User: The target is a ribosomal L7Ae/L30e/S12e/Gadd45 family protein from Eubacteriales.

Target sequence: MDTDTLGPSSVVGFKQVIRGLKSNLFKQVFIALDADKHIKTLIEEEADKKSVDVVYINTKEELGKLCGIEINAAAAALLK

Starting antibody Fv, numbered sequentially along each chain: VH: QVQLQESGPGLVKPSETLSLTCTVSGFSIDSDKLHWVRQAPGKGLEWLGVIKNSAYAHYNTPFTSRLTISVDTSKNQFSLKLSSVTAADTAVYYCARERHPGIAHWGQGTLVTVSS VL: EIVLTQSPDFQSVTPKEKVTITCRASQSVNMLLHWYQQKPDQSPKLLIKHTSDSLSGIPSRFSGSGSGTDFTLTINSLEAEDAATYYCQQSYILHTTFGQGTKLEIK

Computed backbone of the complex, before any changes:
Amino acid sequence: MDTDTLGPSSVVGFKQVIRGLKSNLFKQVFIALDADKHIKTLIEEEADKKSVDVVYINTKEELGKLCGIEINAAAAALLK
Amino acid sequence: QVQLQESGPGLVKPSETLSLTCTVSGFSIDSDKLHWVRQAPGKGLEWLGVIKNSAYAHYNTPFTSRLTISVDTSKNQFSLKLSSVTAADTAVYYCARERHPGIAHWGQGTLVTVSS
Amino acid sequence: EIVLTQSPDFQSVTPKEKVTITCRASQSVNMLLHWYQQKPDQSPKLLIKHTSDSLSGIPSRFSGSGSGTDFTLTINSLEAEDAATYYCQQSYILHTTFGQGTKLEIK
Repeated sequence: MDTDTLGPSSVVGFKQVIRGLKSNLFKQVFIALDADKHIKTLIEEEADKKSVDVVYINTKEELGKLCGIEINAAAAALLK
Repeated sequence: QVQLQESGPGLVKPSETLSLTCTVSGFSIDSDKLHWVRQAPGKGLEWLGVIKNSAYAHYNTPFTSRLTISVDTSKNQFSLKLSSVTAADTAVYYCARERHPGIAHWGQGTLVTVSS
Repeated sequence: EIVLTQSPDFQSVTPKEKVTITCRASQSVNMLLHWYQQKPDQSPKLLIKHTSDSLSGIPSRFSGSGSGTDFTLTINSLEAEDAATYYCQQSYILHTTFGQGTKLEIK
């Protein structure tokens, strides 16, 4: 788990993910299940509008590690 | 808006095949989990199986030899066939859609009675 | 197979009291545990997803908590319309399962 990261085509952070979804920039988004309901709901709605796959990660800590950062991440995405 | 509607015969004879169709609208069935769930009179919910991405079916263990779930994308339908039915298969049958975790959309249900 | 065991099977309850329903999983389902309400002659209705996320339109008296193997649905200040059967369901694996149900009736 800790050896895998999303790589240089990734974007981290709720605001950046929402902004990029609205601009149709992503092929896939990631949501931490322990993120705030508001965050999860908004990302799911925008991803559905753009037909973008959603992948669920158990915790913000795990998603942060997947993004290669030392802090928690509620959301992340991969660029097209 | 998402809608699911079950259809099929309400009466099936023992040993025959129960066949139901769920007609869907308001979503693409290619990327979703589509479930069949039943409920015998006075009993709890019993999950029968799911078809994922119009291709990958998985069935509850007691039904693996008798149950087939399939999709017809051209008609926006998915179907259930349950062979060799007995009175124990009498139930209300629901089709249901799961796009994100949690089954948010359900059909109204259709009662199927297995009786001579 | 992940078995979900609810408790209690049945409870007769007084309006305005707090009701707690539990769901125990035979192995961890992380946060992928959902709650449904079913009234007589109706389809199940998703109340809470991801353990604690109430769906739009669900009264605030309903809340969910837990993680891993132990989960709770709480109804604070029960109302008469809450008489129903409640089910938990895990979607952690494709082979999803439901709890056996908890029927609530009003005294």

Expert: Every structure and every effect on binding described here comes from computation, not from measurement.

User: What does VH A57I do?

Expert: VH Ala57, in CDR-H2, has no consistent contact with the target. Even so, the replacement is predicted to be damaging relative to the starting design. The mutant cannot be placed reliably on the target, so there are no contacts to explain why.

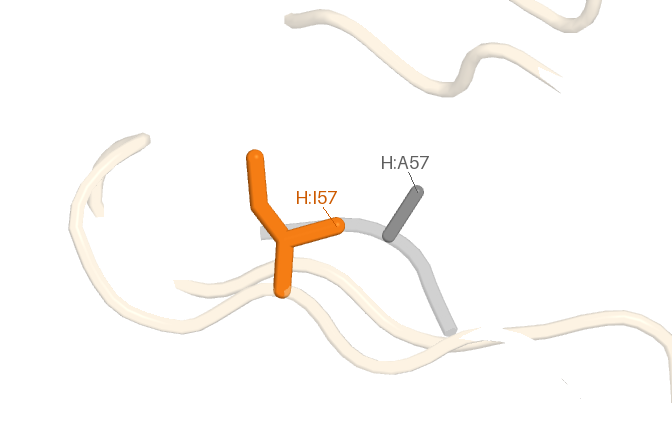
VH A57I, with the old side chain in gray and the new one in orange; target residues, blue in the close-ups, are too distant to appear here. In every panel, a dashed line is a polar contact in that particular model; only those that persist from model to model count as bonds in the text.

User: What about VL L32Y/S54Y?

Expert: VL Leu32 in CDR-L1 rests against target Leu33, and VL Ser54 in CDR-L2 makes a backbone hydrogen bond to target Lys37. Together the replacements are predicted to be damaging, and the binding arrangement becomes uncertain. Two bulky rings may crowd the interface, but neither can be blamed individually.

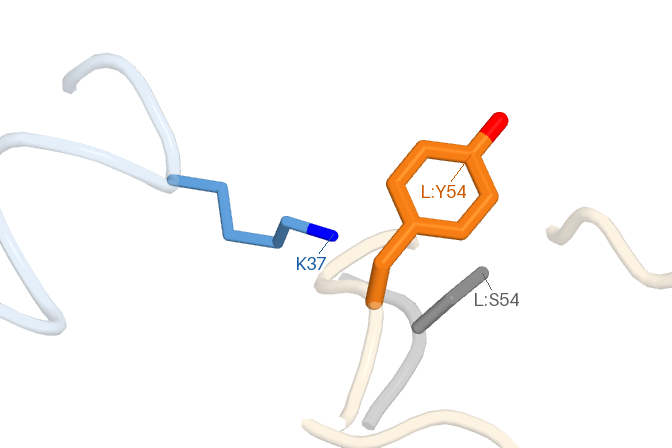
VL S54Y near target Lys37, with the mutant overlaid on the earlier design's pose.

User: How does VL S52K fare?

Expert: VL Ser52 sits in CDR-L2 without a stable target partner. Lysine is predicted to be advantageous, making this mutant the best design so far. It finds no stable partner in this model either, but nearby VL His50 now packs against target Lys40 and Tyr56. The benefit may therefore be indirect, through the way the loop settles on the target.

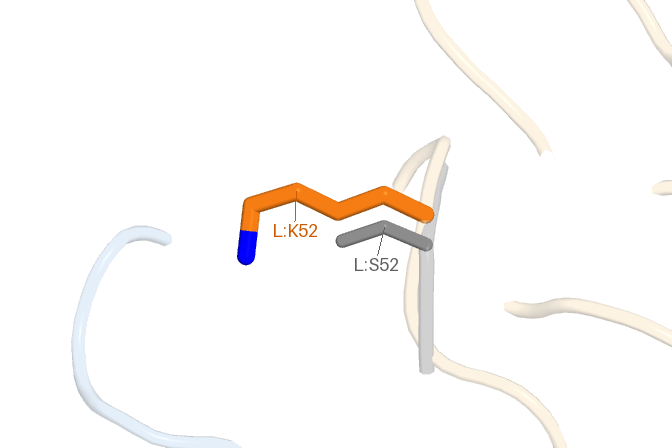
VL S52K, with no target residue near enough to be drawn.

User: What happens on adding VH G102A?

Expert: VH Gly102, in CDR-H3, makes no lasting contact with the target. The replacement is predicted to be strongly advantageous and is carried forward. Alanine makes no lasting contact either, and VH His100 actually loses its packing against target Val54 and Tyr56, so the contacts do not explain the gain. Alanine allows fewer backbone conformations than glycine and might steady the loop.

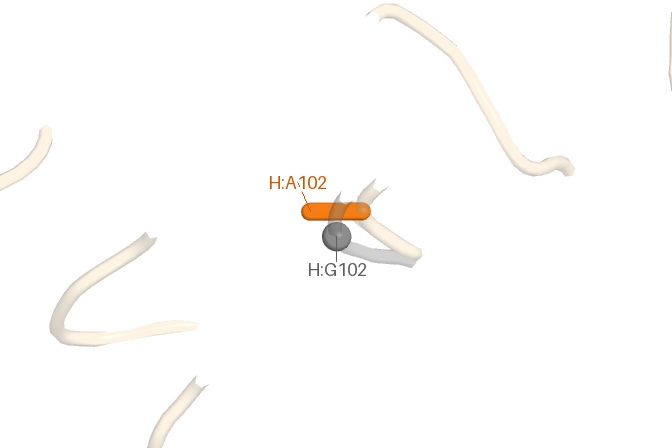
VH G102A, with no target residue within drawing distance.

User: And VL D53L?

Expert: VL Asp53 in CDR-L2 lies against target Lys37 and forms a salt bridge with target Lys40. Leucine here is predicted to be severely damaging compared with the best design so far. No dependable binding arrangement emerges. A carboxylate suits a site beside two lysines, and a hydrocarbon side chain probably leaves their positive charges poorly compensated.

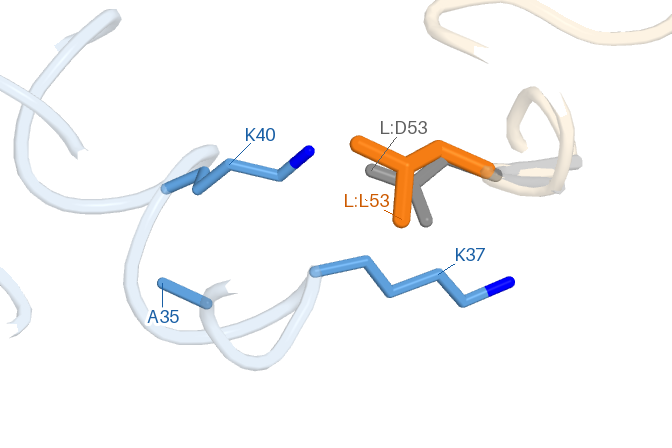
VL D53L overlaid on the earlier design's pose, with target Ala35, Lys37 and Lys40.

User: What is the effect of VH H100I?

Expert: VH His100 in CDR-H3 packs against target Glu44 and Asp48 and hydrogen bonds to target Asp48 and Tyr56. The mutant is predicted to be highly damaging, and its position on the target is unresolved. Isoleucine's side chain cannot form hydrogen bonds, which likely makes it a poor match for this acidic stretch of helix.

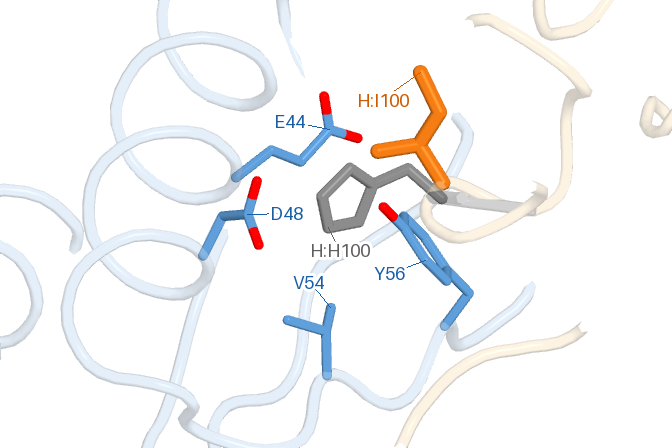
VH H100I with target Glu44, Asp48, Val54 and Tyr56.

User: How about VH P101L/VL I93S?

Expert: VH Pro101 in CDR-H3 touches target Tyr56, while VL Ile93 in CDR-L3 has no regular target contact. The pair is predicted to be advantageous, and both replacements join the best design so far.

VH Leu101 still packs against target Tyr56, and VL Ser93 remains without a partner. Elsewhere, VH His100 regains its packing with target Tyr56, and VL Lys52 now hydrogen bonds to the backbone of target Ala35. VL Met31 gains contact with target Asp34 while losing a backbone hydrogen bond to target Asn58. The interface seems to settle into a better fit, though the credit cannot be divided between the two replacements.

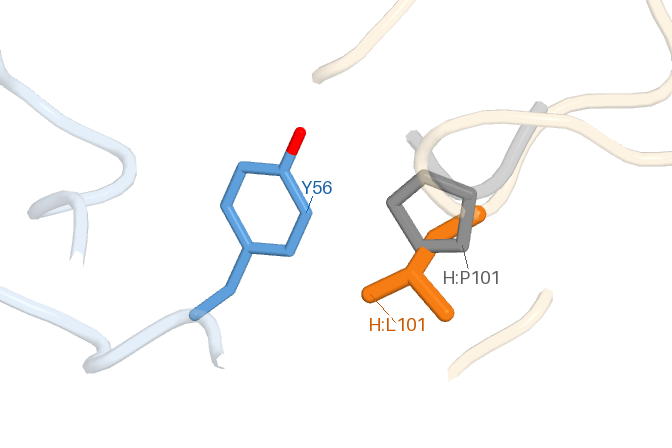
VH P101L beside target Tyr56.

User: What does VL K52F do to that design?

Expert: VL Lys52 now touches target Asp34 as well as bonding to the Ala35 backbone, although it lies near the like charge of target Lys40. Phenylalanine is predicted to be damaging. The ring makes no persistent contact, and VL Met31 loses its packing with target Asp34. Lysine's polar interactions appear to outweigh any repulsion.

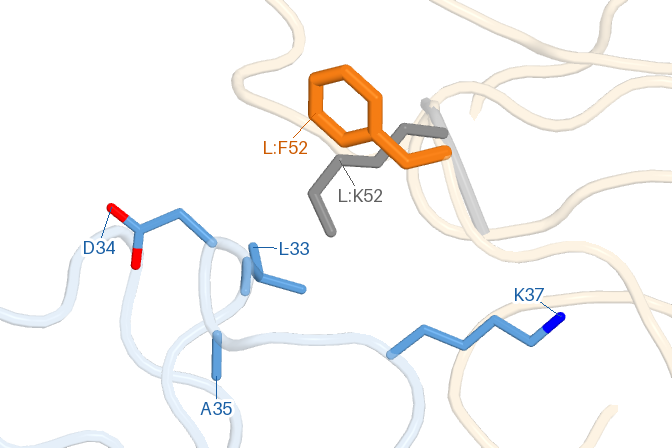
VL K52F with target Leu33, Asp34, Ala35 and Lys37.

User: And VL K52M?

Expert: This exchanges the same lysine, with its contacts to target Asp34 and Ala35, for an uncharged chain of similar length. The change is predicted to be damaging. Methionine does not engage the target consistently, VL Met31 parts from target Asp34, and VL Ser54 loses its hydrogen bond to target Lys37. Length and flexibility are apparently insufficient without the charged amino group.

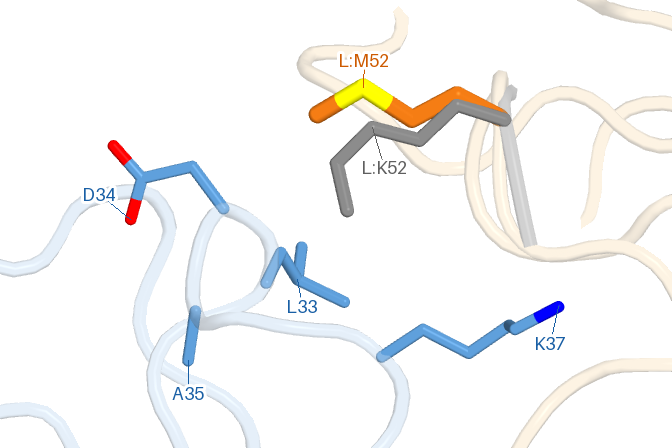
VL K52M near target Leu33, Asp34, Ala35 and Lys37.

User: How does VL S54T compare?

Expert: VL Ser54 hydrogen bonds to target Lys37. Threonine is predicted to be tolerated, with essentially no change, so serine stays. The new residue keeps that bond and adds a backbone hydrogen bond to the same lysine, without evident benefit. Either small hydroxyl side chain seems able to fill the role.

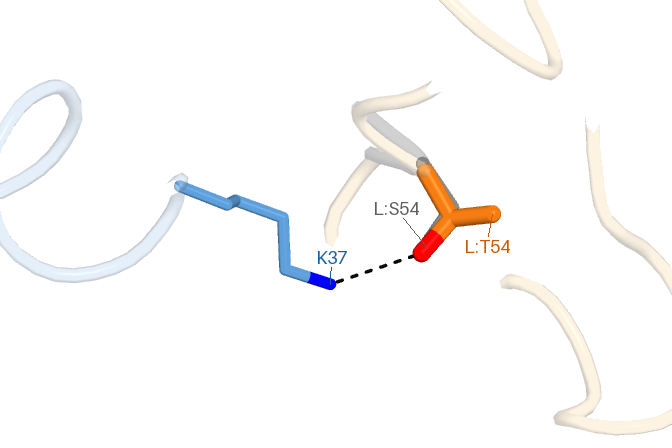
VL S54T beside target Lys37.

User: What happens with VL L32W?

Expert: VL Leu32 makes a hydrophobic contact with target Leu33. Putting tryptophan there is predicted to be strongly damaging. It still touches target Leu33, as VH Leu101 now does too, while VL Lys52 loses its bond to the backbone of target Ala35. These shifts hardly explain so large an effect. The big ring may distort the fit, which would agree with the earlier mutant carrying tyrosine here, although that one had a second replacement.

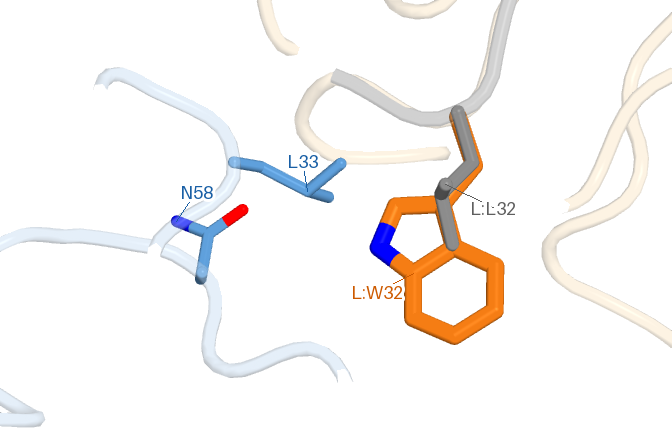
VL L32W with target Leu33 and Asn58.

User: What about its neighbour, with VL M31L?

Expert: VL Met31 in CDR-L1 lies against target Leu33 and Asp34. This replacement is predicted to be tolerated, about level with the best design so far, and is not adopted. Leucine preserves both contacts, suggesting that a similarly sized hydrophobic side chain suffices. The bond from VL Lys52 to target Ala35 disappears here too, so that bond alone is probably not decisive.

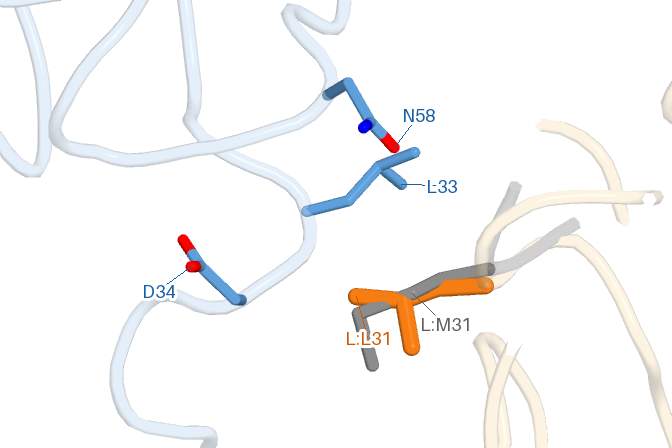
VL M31L with target Leu33, Asp34 and Asn58.

User: How does VH L101V turn out?

Expert: VH Leu101 rests on the ring of target Tyr56. Valine is predicted to be tolerated, making no real difference, and leucine is retained. The shorter side chain reaches the same tyrosine, as proline did, so nonpolar contact may matter more here than exact shape.

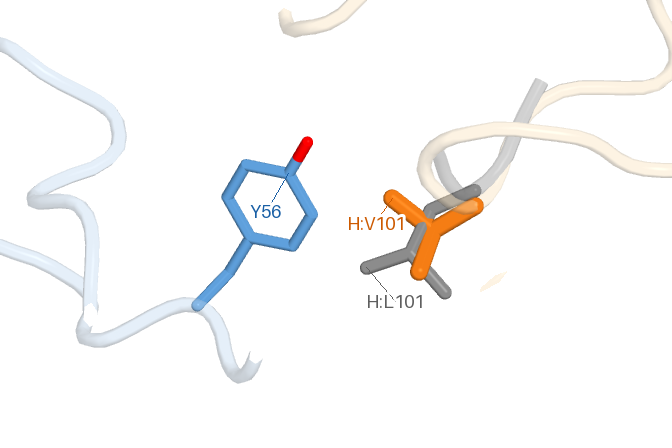
VH L101V next to target Tyr56.

User: And VH H100L?

Expert: In the best design so far, VH His100 packs against target Glu44 and Tyr56 and hydrogen bonds to target Asp48. Leucine is predicted to be severely damaging. As with isoleucine, the complex cannot be modelled with confidence. Both results suggest that this site depends on histidine's combination of a flat ring and polar nitrogens.

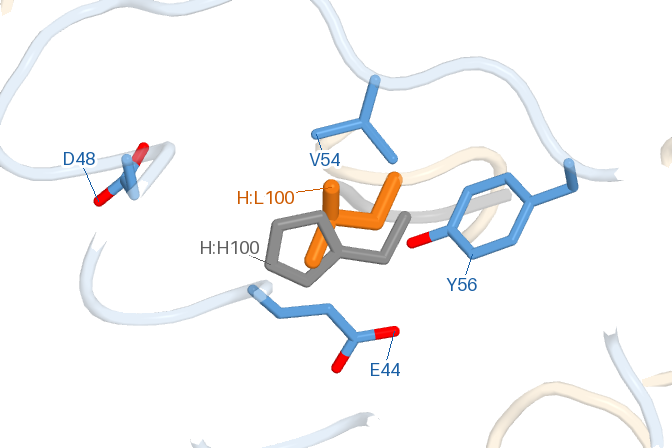
VH H100L among target Glu44, Asp48, Val54 and Tyr56.

User: What does VH S31N/VL N30H do?

Expert: VH Ser31 in CDR-H1 has no settled target contact, while VL Asn30 in CDR-L1 touches target Asn58. The combination is predicted to be tolerated, with little change either way, and is not carried forward. VH Asn31 stays unengaged, while VL His30 keeps the packing and adds a hydrogen bond to target Asn58. That bond may merely take the place of one to water, though the two replacements cannot be assessed separately.

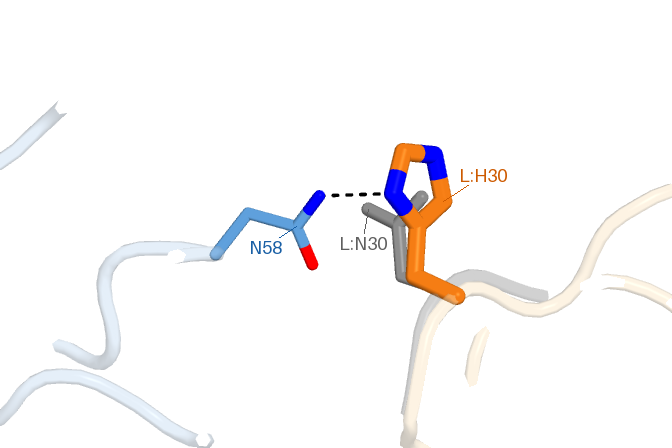
VL N30H beside target Asn58.

User: How does VL K52Y fare?

Expert: VL Lys52 contacts target Asp34 and the backbone of target Ala35. Exchanging it for tyrosine is predicted to be damaging. Despite its hydroxyl, tyrosine holds no stable contact with the target. Together with phenylalanine and methionine, this points to a preference for a flexible, positively charged side chain.

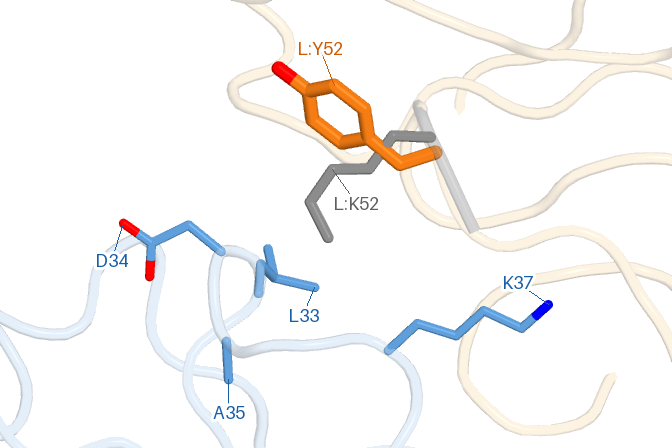
VL K52Y with target Leu33, Asp34, Ala35 and Lys37.

User: Which design is best overall, and what does this target want from a binder?

Expert: The best design combines VH P101L/G102A with VL S52K/I93S. This set is predicted to be strongly advantageous over the start, and its interface is modelled with confidence.

Its sequence is: VH: QVQLQESGPGLVKPSETLSLTCTVSGFSIDSDKLHWVRQAPGKGLEWLGVIKNSAYAHYNTPFTSRLTISVDTSKNQFSLKLSSVTAADTAVYYCARERHLAIAHWGQGTLVTVSS VL: EIVLTQSPDFQSVTPKEKVTITCRASQSVNMLLHWYQQKPDQSPKLLIKHTKDSLSGIPSRFSGSGSGTDFTLTINSLEAEDAATYYCQQSYSLHTTFGQGTKLEIK

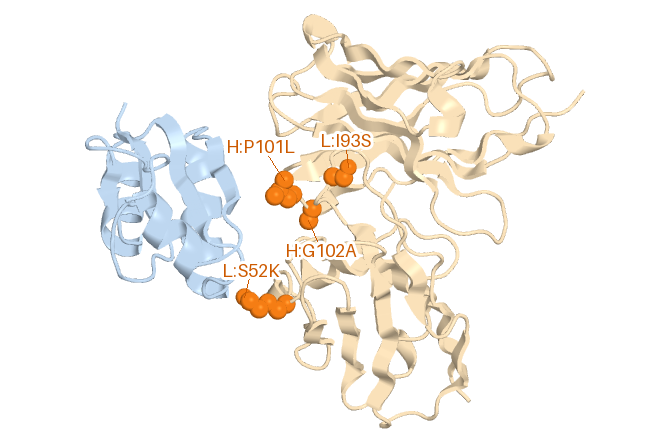
The whole final complex, with the target in pale blue, the binder in pale orange and the side chains that differ from the start as orange spheres.

The predictions favor complementary charges along the target's helix: VH Arg99 pairs with target Asp48, framework residue VL Lys49 with target Glu44, and VL Asp53 with target Lys40. They also favor histidine at VH 100, spanning target Glu44, Asp48 and Tyr56, lysine at VL 52 beside target Asp34, and a small hydroxyl side chain at VL 54 for target Lys37.

Around target Leu33 and Tyr56, both touched by VL His50, the predictions favor moderately sized nonpolar side chains at VL 31, VL 32 and VH 101. Asparagine or histidine at VL 30 can meet target Asn58. Alanine is strongly preferred to glycine at VH 102, even without a direct contact.

They argue most strongly against aliphatic replacements for VH His100 or VL Asp53 and against tryptophan at VL 32. Aromatic residues or methionine at VL 52, and isoleucine at VH 57, are also expected to weaken binding.